Q: The target is a DUF86 domain-containing protein from Methanomicrobiales.

Its sequence is: MSEKRDLRIFLTDILNATDKIIRYNQEKDSSQNVSTDKDLEAIIYNLLVLGEATRSIPEDFREEHPEIPWKRMVGMRDKLIHQYWGMQQVTIWNTITRDIPDLREKIRKIIDNYSDRE

The starting binder, a nanobody numbered sequentially along its chain, is: QVQLVESGGGLVQPGGSLRLSCAASGFTFSEQAMNWYRQVPGQGLEWVTSIADDGRIYYADSVKGRFTVSRDNPKSTVSLQMNSLKPEDTGVYYCMAVQSIFYGEEHWGQGTQVTVSS

Predicted complex (target, then binder):
């Protein structure tokens, strides 16, 4: 029940979600004529998981790591829930291919620093 | 200074055609996803179509087969060819530019009125 242990769980959830998005996108990319609804749905689900986990990160921690786009990550969940899916397809594609790999590396470094402190 | 200026709206009878244009300035157009939205009277903002910076195109089901989006990167313009227009297509059409959810800023035009009526 420590704040540090809870934080590590949420950061790991974010990292795992980014890993899954990257993997699913790589599989979709090599099979261009089969962008299956399942692959896209799995990517969207992991974007929702990422956003939900971000809501649980303490504000003080977010302020320590301004390199992470915390506000946009939280807002993405609301965009996905409250906007028609088709409205976001191109923007989500750019997010998957450009933003997610960068986010993954930043989150991984943060988690590694926490592991070193233990 | 970022600007998006829509043009080409007007009054047209059902079954008619219109071509909308959106002229962009103040940013690197070739890096942006370009989008068309419409504000339909009595309804919220509706996504119509998107064209990615790499040329991928997506349409809302309600306009698929009738509307065609295109972009001209040297001229920094995006166009929407609207055929077989219906009264339900009446609204203010907005052009919107964005790169991605996490790191992109949304830029909106002021809109152009399309009215489909006899």
């Amino acid at each position: 029940m420590s704040e540090k242990r809870d934080l590590r769980i949420f950061l790991t959830d974010i990292l795992n979600a980014t890993d899954k998005i990257i993997r699913y996108n790589q599989e979709k990319d090599s099979s261009q004529n089969v962008s299956t609804d399942k692959d896209l749905e799995a990517i969207i689900y992991n974007l929702l998981v990422l956003g939900e986990a971000t809501r649980s990160i303490p504000e003080d921690f977010r302020e320590e790591h301004p390199e992470i786009p915390w506000k946009r990550m939280v807002g993405m969940r609301d965009k996905l829930i409250h906007q028609y899916w088709g409205m976001q397809q191109v923007t989500i594609w750019n997010t998957i291919t450009r933003d997610i790999p960068d986010l993954r590396e930043k989150i991984r470094k943060i988690i590694d620093n926490y592991s070193d402190r233990e | 200074q970022v600007q998006l200026v829509e043009s080409g709206g007007g009054l047209v009878q059902p079954g008619g055609s219109l071509r909308l244009s959106c002229a962009a300035s103040g940013f690197t157009f070739s890096e942006q996803a370009m989008n068309w939205y419409r504000q339909v009277p009595g309804q919220g903002l509706e996504w119509v179509t998107s064209i990615a910076d790499d040329g991928r195109i997506y349409y809302a089901d309600s306009v698929k087969g009738r509307f065609t989006v295109s972009r001209d990167n040297p001229k920094s313009t995006v166009s929407l060819q609207m055929n077989s227009l219906k009264p339900e297509d009446t609204g203010v059409y907005y052009c919107m530019a964005v790169q991605s959810i996490f790191y992109g800023e949304e830029h909106w035009g002021q809109g152009t009125q399309v009215t489909v009526s006899s």

What is the site like?

A: It is mostly helical, with some loop residues, and mixes hydrophobic, polar and charged side chains. All structures and binding outcomes here are computed, not measured. The starting nanobody, our first baseline, has no reliably predicted pose.

Q: Which way does predicted affinity move on changing the binder's tyrosine 58 to threonine, in CDR2?

A: It stays about level. An aromatic ring gives way to a small polar side chain, and neither version docks convincingly. The baseline stays.

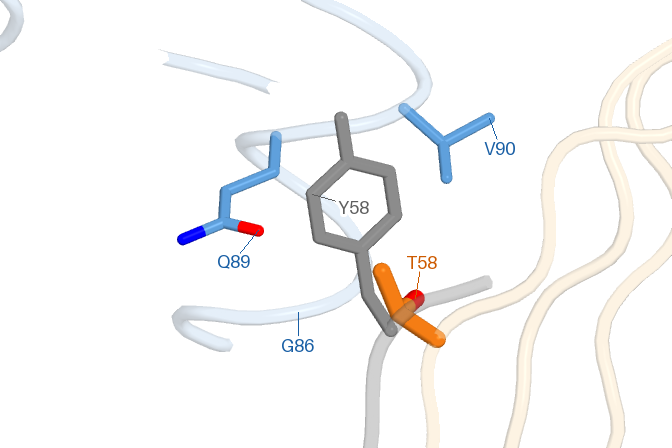
Tyrosine 58 to threonine near Gly86, Gln89 and Val90, with the old side chain gray, the new one orange and target residues blue. These views use one predicted model apiece and draw its polar contacts as dashes; some don't hold up in repeat predictions, and the text doesn't count them.

Q: How does isoleucine 101 to leucine, in CDR3, alter modelled binding?

A: It leaves it much as it is. The leucine does find a place against the target's Met76, Thr91, Ile92 and Thr95, with a backbone hydrogen bond to Thr95. Those contacts bring no clear advantage, so Ile101 remains.

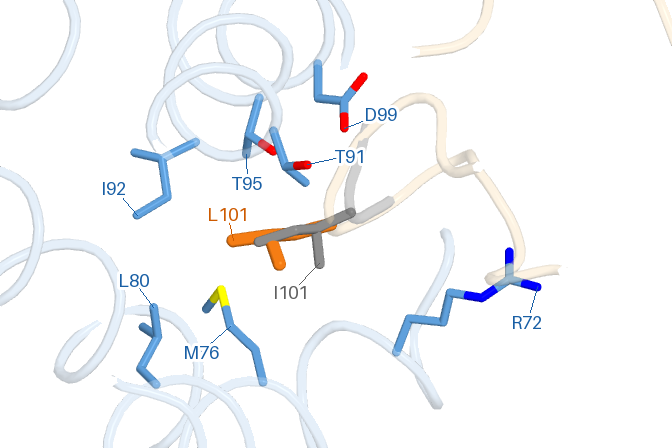
Isoleucine 101 to leucine, with the target's Met76, Thr91, Ile92 and Thr95.

Q: With serine 50 to proline, in CDR2, is the binder predicted to become less sticky?

A: Yes, less sticky. Proline removes a backbone hydrogen-bond donor and may disturb the local strand, but neither version has a dependable pose to test that against.

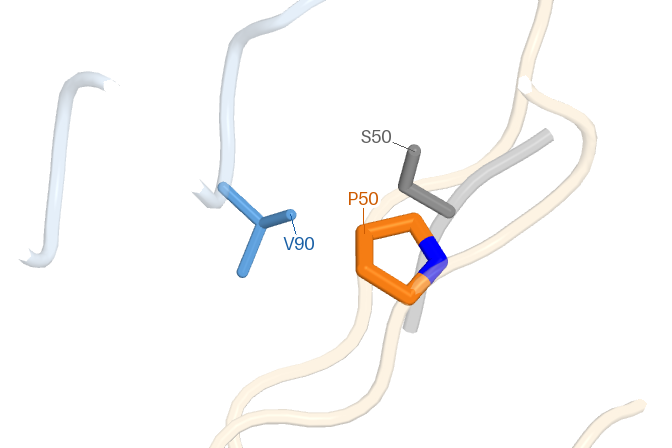
Serine 50 to proline, beside the target's Val90.

Q: Is a candidate combining serine 50 to methionine with CDR3's phenylalanine 102 to leucine and glycine 104 to arginine likely to be stickier?

A: No, it is predicted to be less sticky. The pose remains uncertain, and the three changes cannot be judged separately.

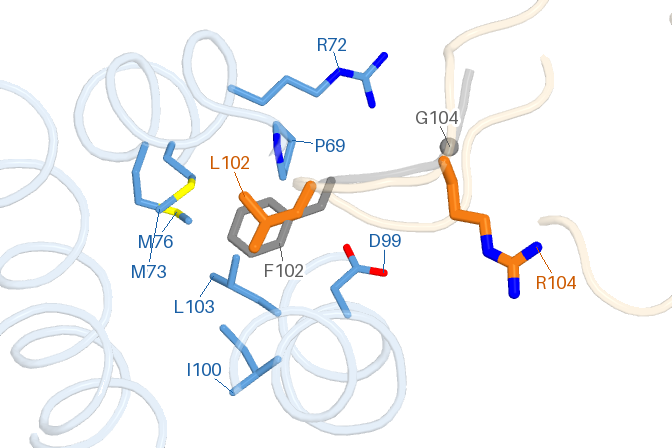
Phenylalanine 102 to leucine and glycine 104 to arginine, with the target's Arg72, Met73, Met76 and Asp99.

Q: Where does serine 50 to tryptophan take the computed affinity?

A: Downward. The large ring may be hard to accommodate, though there is no trustworthy pose to show it.

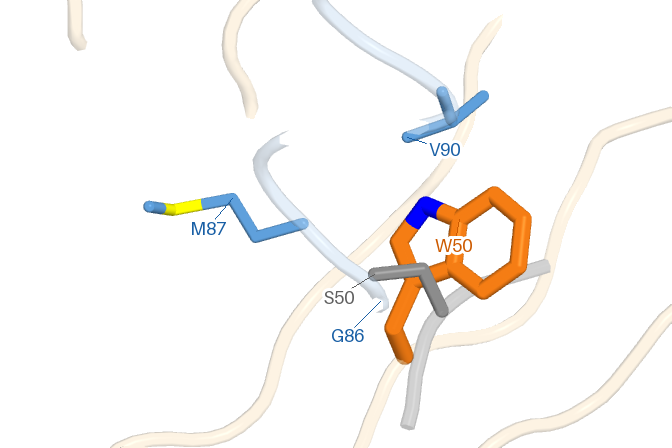
Serine 50 to tryptophan, near the target's Gly86, Met87 and Val90.

Q: What do alanine 33 to valine in CDR1, and serine 100 to leucine and glycine 104 to tryptophan in CDR3, do together?

A: They erode predicted binding. All three add hydrophobic bulk without settling the pose, and none can be singled out. The starting sequence is still the baseline.

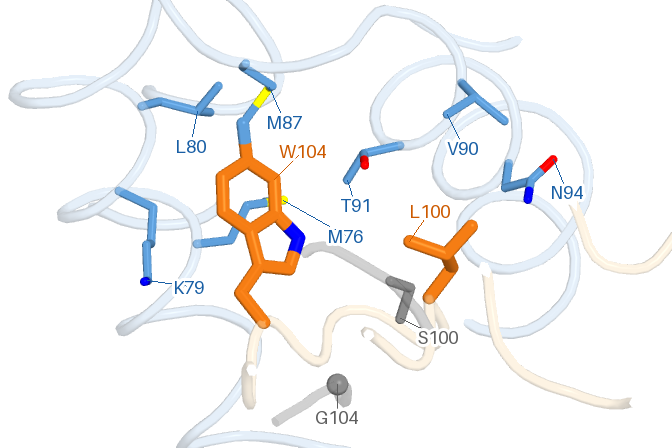
Glycine 104 to tryptophan and serine 100 to leucine near the target's Met76, Lys79 and Thr91, with the old binder laid onto the new pose.

Q: Does phenylalanine 102 to tyrosine make the modelled binder less sticky?

A: No, it becomes stickier, and a well-defined pose appears. The tyrosine lies against the target's Pro69, Arg72, Met73, Met76, Thr95, Asp99, Ile100 and Leu103, with backbone hydrogen bonds to Arg72 and Asp99. A ring with a polar tip plausibly suits this partly greasy, partly charged patch, although no listed bond is traced to the added hydroxyl. This becomes the baseline.

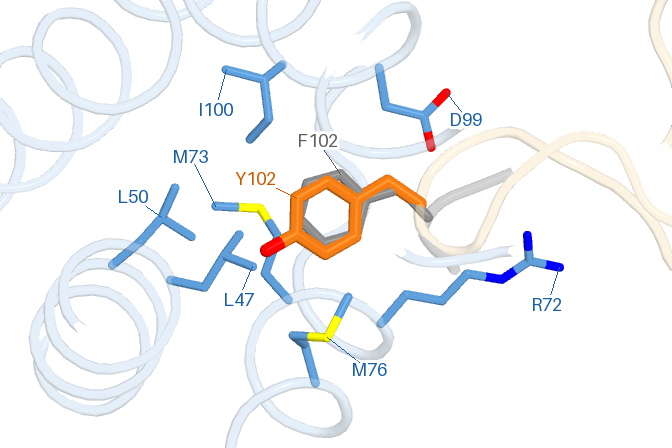
Phenylalanine 102 to tyrosine, among the target's Arg72, Met73, Met76, Asp99 and Ile100.

Q: Are aspartate 53 to tyrosine in CDR2, plus valine 98 to lysine and tyrosine 102 to valine in CDR3, likely to increase stickiness?

A: No, the prediction is weaker binding. In the baseline, the binder's Asp53 forms a salt bridge with the target's Arg98, its Val98 touches the target's Thr91, and its Tyr102 covers the methionine patch. With all three replaced the pose becomes unreliable, and any of them could be responsible.

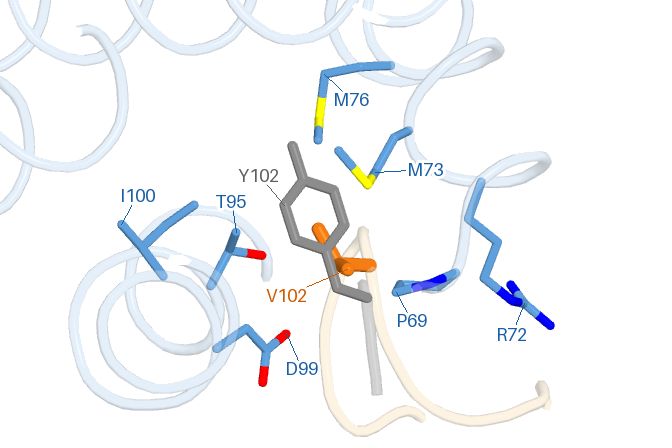
Tyrosine 102 to valine, with the target's Pro69, Arg72, Met73, Met76 and Asp99.

Q: In which direction does expected affinity go with tyrosine 103 to arginine, in CDR3?

A: Sharply downward. The tyrosine rests on the target's Pro69, Asp99 and Asp102, with a backbone hydrogen bond to Asp99. Arginine might seem a match for those aspartates, yet the model loses its defined pose. The ring's packing may matter more than charge pairing.

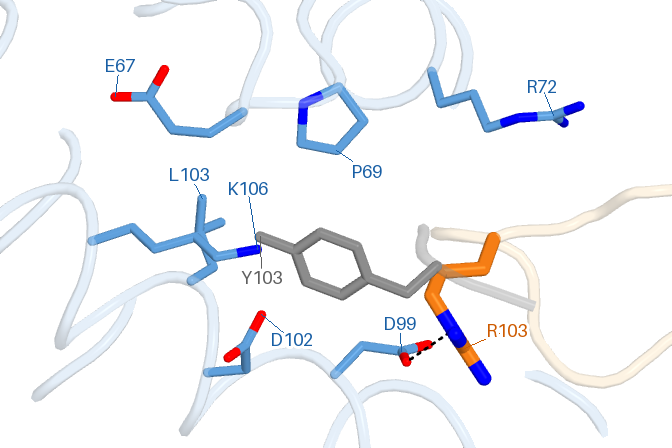
Tyrosine 103 to arginine, near the target's Pro69, Arg72, Asp99 and Asp102.

Q: How does aspartate 53 to histidine affect predicted binding?

A: It boosts it. The salt bridge to the target's Arg98 is traded for packing against Asn94 and Arg98, a hydrogen bond to Thr97 and a backbone hydrogen bond to Asn94. Histidine can both pack and hydrogen-bond, which seems to suit this polar stretch.

The pose also shifts. The binder's Glu31 now pairs with Arg98 and makes a backbone hydrogen bond to Asn94, while its Asp54 bonds to the target's Trp93. The binder's Trp47, Ser100 and Ile101 let go of Gly86, Asn94 and Thr91, respectively. The gain may reflect this whole rearrangement, and His53 joins the baseline.

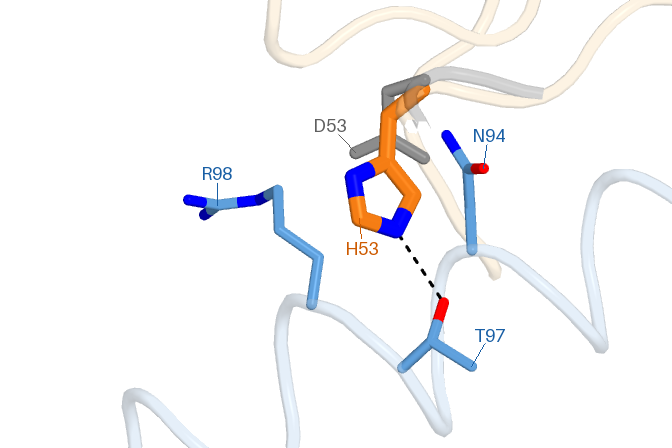
Aspartate 53 to histidine beside the target's Asn94, Thr97 and Arg98, with the old binder laid onto the new pose.

Q: With tyrosine 102 to leucine, is the binder expected to be less sticky?

A: Yes, far less. Leucine keeps most of the patch but loses the target's Ile100, and its backbone hydrogen bond goes to Asp99 instead of Arg72. Elsewhere, the binder's Glu31 loses its bond to Asn94, and its Ile101 loses Lys79 and Met87. New contacts from the binder's Tyr37, Trp47 and Met96 to the target's Gly86 and Met87 apparently do not compensate. In this setting, leucine seems to seat the loop less well.

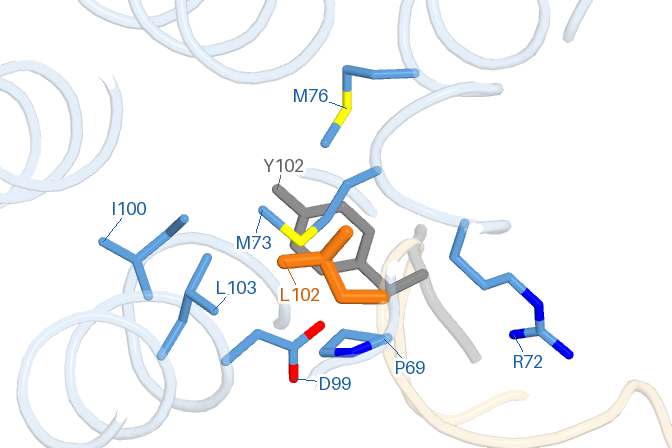
Tyrosine 102 to leucine, with the target's Arg72, Met73, Met76, Asp99 and Ile100.

Q: Is glutamine 99 to glutamate, in CDR3, likely to make it stickier?

A: No, it is predicted to be much less sticky. The binder's glutamine hydrogen-bonds to the target's Asp99 and makes a backbone bond to Asn94. Glutamate replaces a donor with a negative charge beside that aspartate, which probably explains why no convincing pose survives.

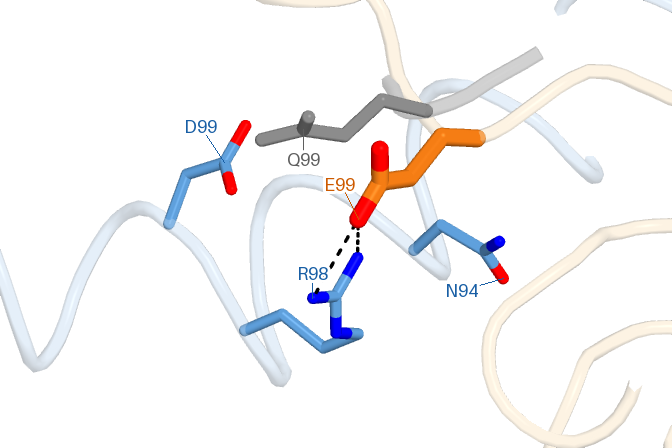
Glutamine 99 to glutamate, near the target's Asn94, Arg98 and Asp99.

Q: Which way does predicted affinity move with glutamate 31 to arginine in CDR1, tyrosine 102 to leucine and glycine 104 to proline together?

A: Strongly upward, and all three enter the baseline. Glycine hardly reaches the target's Arg72 and Lys79, whereas proline sits against Lys79 and may stiffen CDR3. Leu102 contacts Arg72, Met73, Met76 and Asp99 and this time keeps the backbone bond to Arg72, though it gives up Thr95 and Ile100. The binder's Ile101 loses its backbone bond to Lys79.

Arg31 keeps the backbone bond to Asn94 and the packing on the target's Arg98, but turns a salt bridge into two neighbouring positive charges. The contacts do not explain so large a gain, and this candidate cannot assign it to one change.

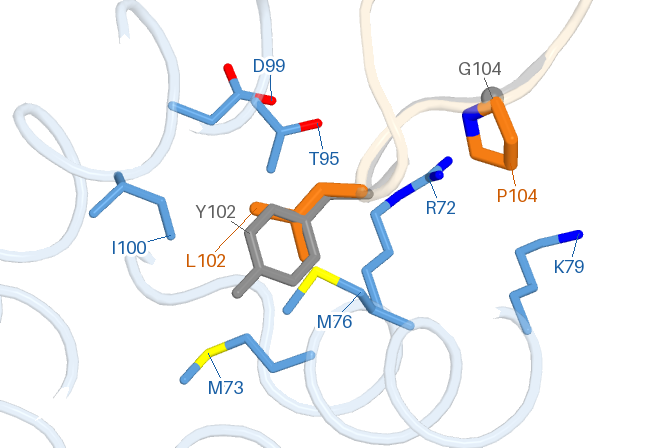
Tyrosine 102 to leucine and glycine 104 to proline, with the target's Arg72, Met73, Met76, Lys79 and Asp99.

Q: What does tyrosine 58 to asparagine do to computed binding?

A: It leaves it about the same. The ring leans on the target's Gln89 and Val90, which asparagine only grazes. Meanwhile the binder's Ala52 gains contact with Val90, and its Ile101 with Leu80. The ring looks dispensable, but the baseline keeps it.

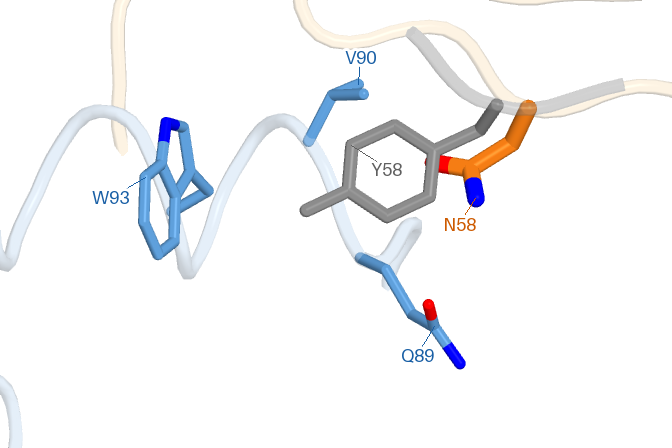
Tyrosine 58 to asparagine, near the target's Gln89, Val90 and Trp93.

Q: Does changing leucine 102 to tyrosine now make the predicted binder less sticky?

A: Yes, less sticky. Tyrosine regains the target's Thr95 and Ile100, and the binder's Ile101 picks up Thr91, but its Gln99 loses a hydrogen bond to Asp99 and its Tyr103 loses packing there. Leucine is therefore preferred alongside Arg31 and Pro104, although tyrosine is preferred without them. The best fit at this position seems to depend on how the rest of the binder sits.

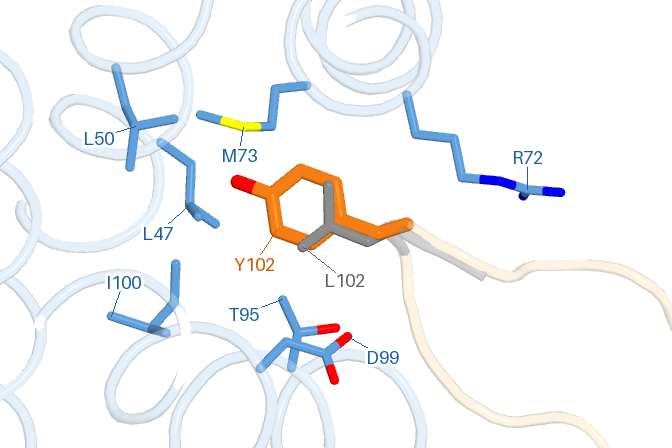
Leucine 102 to tyrosine, among the target's Arg72, Met73, Thr95, Asp99 and Ile100.

Q: Is a candidate with alanine 33 to tyrosine, serine 50 to threonine and, in CDR2, alanine 52 to isoleucine likely to be stickier?

A: No, it is expected to be far less sticky. The binder's Ala33 and Ser50 sit against the target's Val90, while Ala52 just brushes Val90, Trp93 and Asn94. Enlarging all three leaves no reliable pose. Crowding is a plausible cause, but the blame cannot be divided.

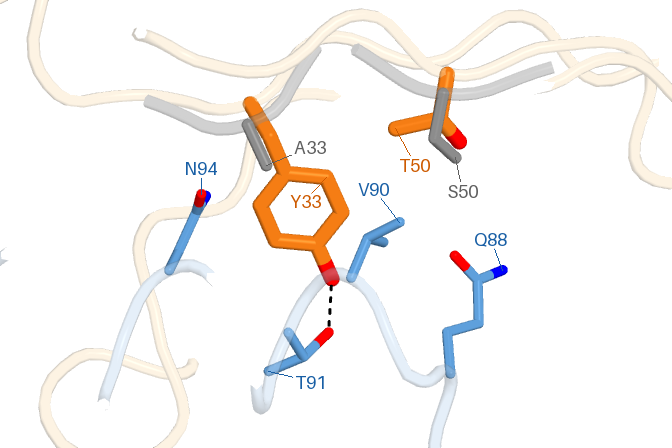
Alanine 33 to tyrosine and serine 50 to threonine, with the target's Gln88, Val90, Thr91 and Asn94.

Q: Where does modelled affinity go with serine 50 to arginine?

A: Steeply downward. A long, charged side chain replaces a small one facing the target's hydrophobic Val90, and the model no longer settles on a pose. Every candidate that replaces this serine fares worse, which suggests there is little room to spare.

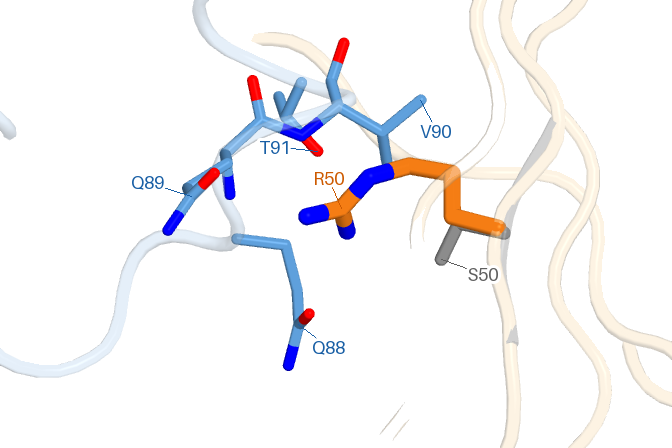
Serine 50 to arginine near the target's Gln88, Gln89, Val90 and Thr91, with the variant laid onto the earlier design's pose.

Q: Which design is best overall?

A: The standing baseline, which carries Arg31, His53, Leu102 and Pro104 in place of the starting residues. It has a confidently modelled interface and is predicted to bind far better than the start.

Its sequence is: QVQLVESGGGLVQPGGSLRLSCAASGFTFSRQAMNWYRQVPGQGLEWVTSIAHDGRIYYADSVKGRFTVSRDNPKSTVSLQMNSLKPEDTGVYYCMAVQSILYPEEHWGQGTQVTVSS

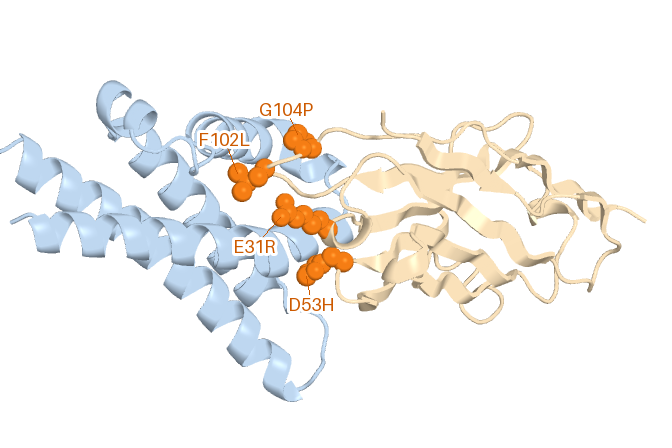
The final complex, with the target pale blue, the binder pale orange and the side chains that differ from the start as orange spheres.

Q: What does this target want from a binder?

A: The predictions favor a CDR3 that lays hydrophobic side chains on the target's methionine patch. The binder's Ile101 covers Met76, Met87, Ile92 and Thr95, and Leu102 covers Met73 and Met76 with a backbone bond to Arg72. Whether leucine or tyrosine fits position 102 depends on the accompanying changes.

Around that core, they favor a neutral donor at binder position 99 facing the target's Asp99, and an aromatic ring at 103. The binder's Ser100 also bonds to Asp99, Pro104 meets Lys79, and Glu105 forms a salt bridge with Arg72.

Outside CDR3, they favor histidine at 53 against the target's Asn94, Thr97 and Arg98, and small residues facing Val90, especially Ser50. The binder's Asp54 and Arg56 engage Trp93, and its framework Tyr37 bonds to Gln88. Position 58 tolerates a smaller side chain, while the separate benefits of Arg31 and Pro104 remain unknown.

The predictions argue against a negative charge at binder position 99, arginine at 103, proline or bulk at 50, and enlarging 33, 50 and 52 together.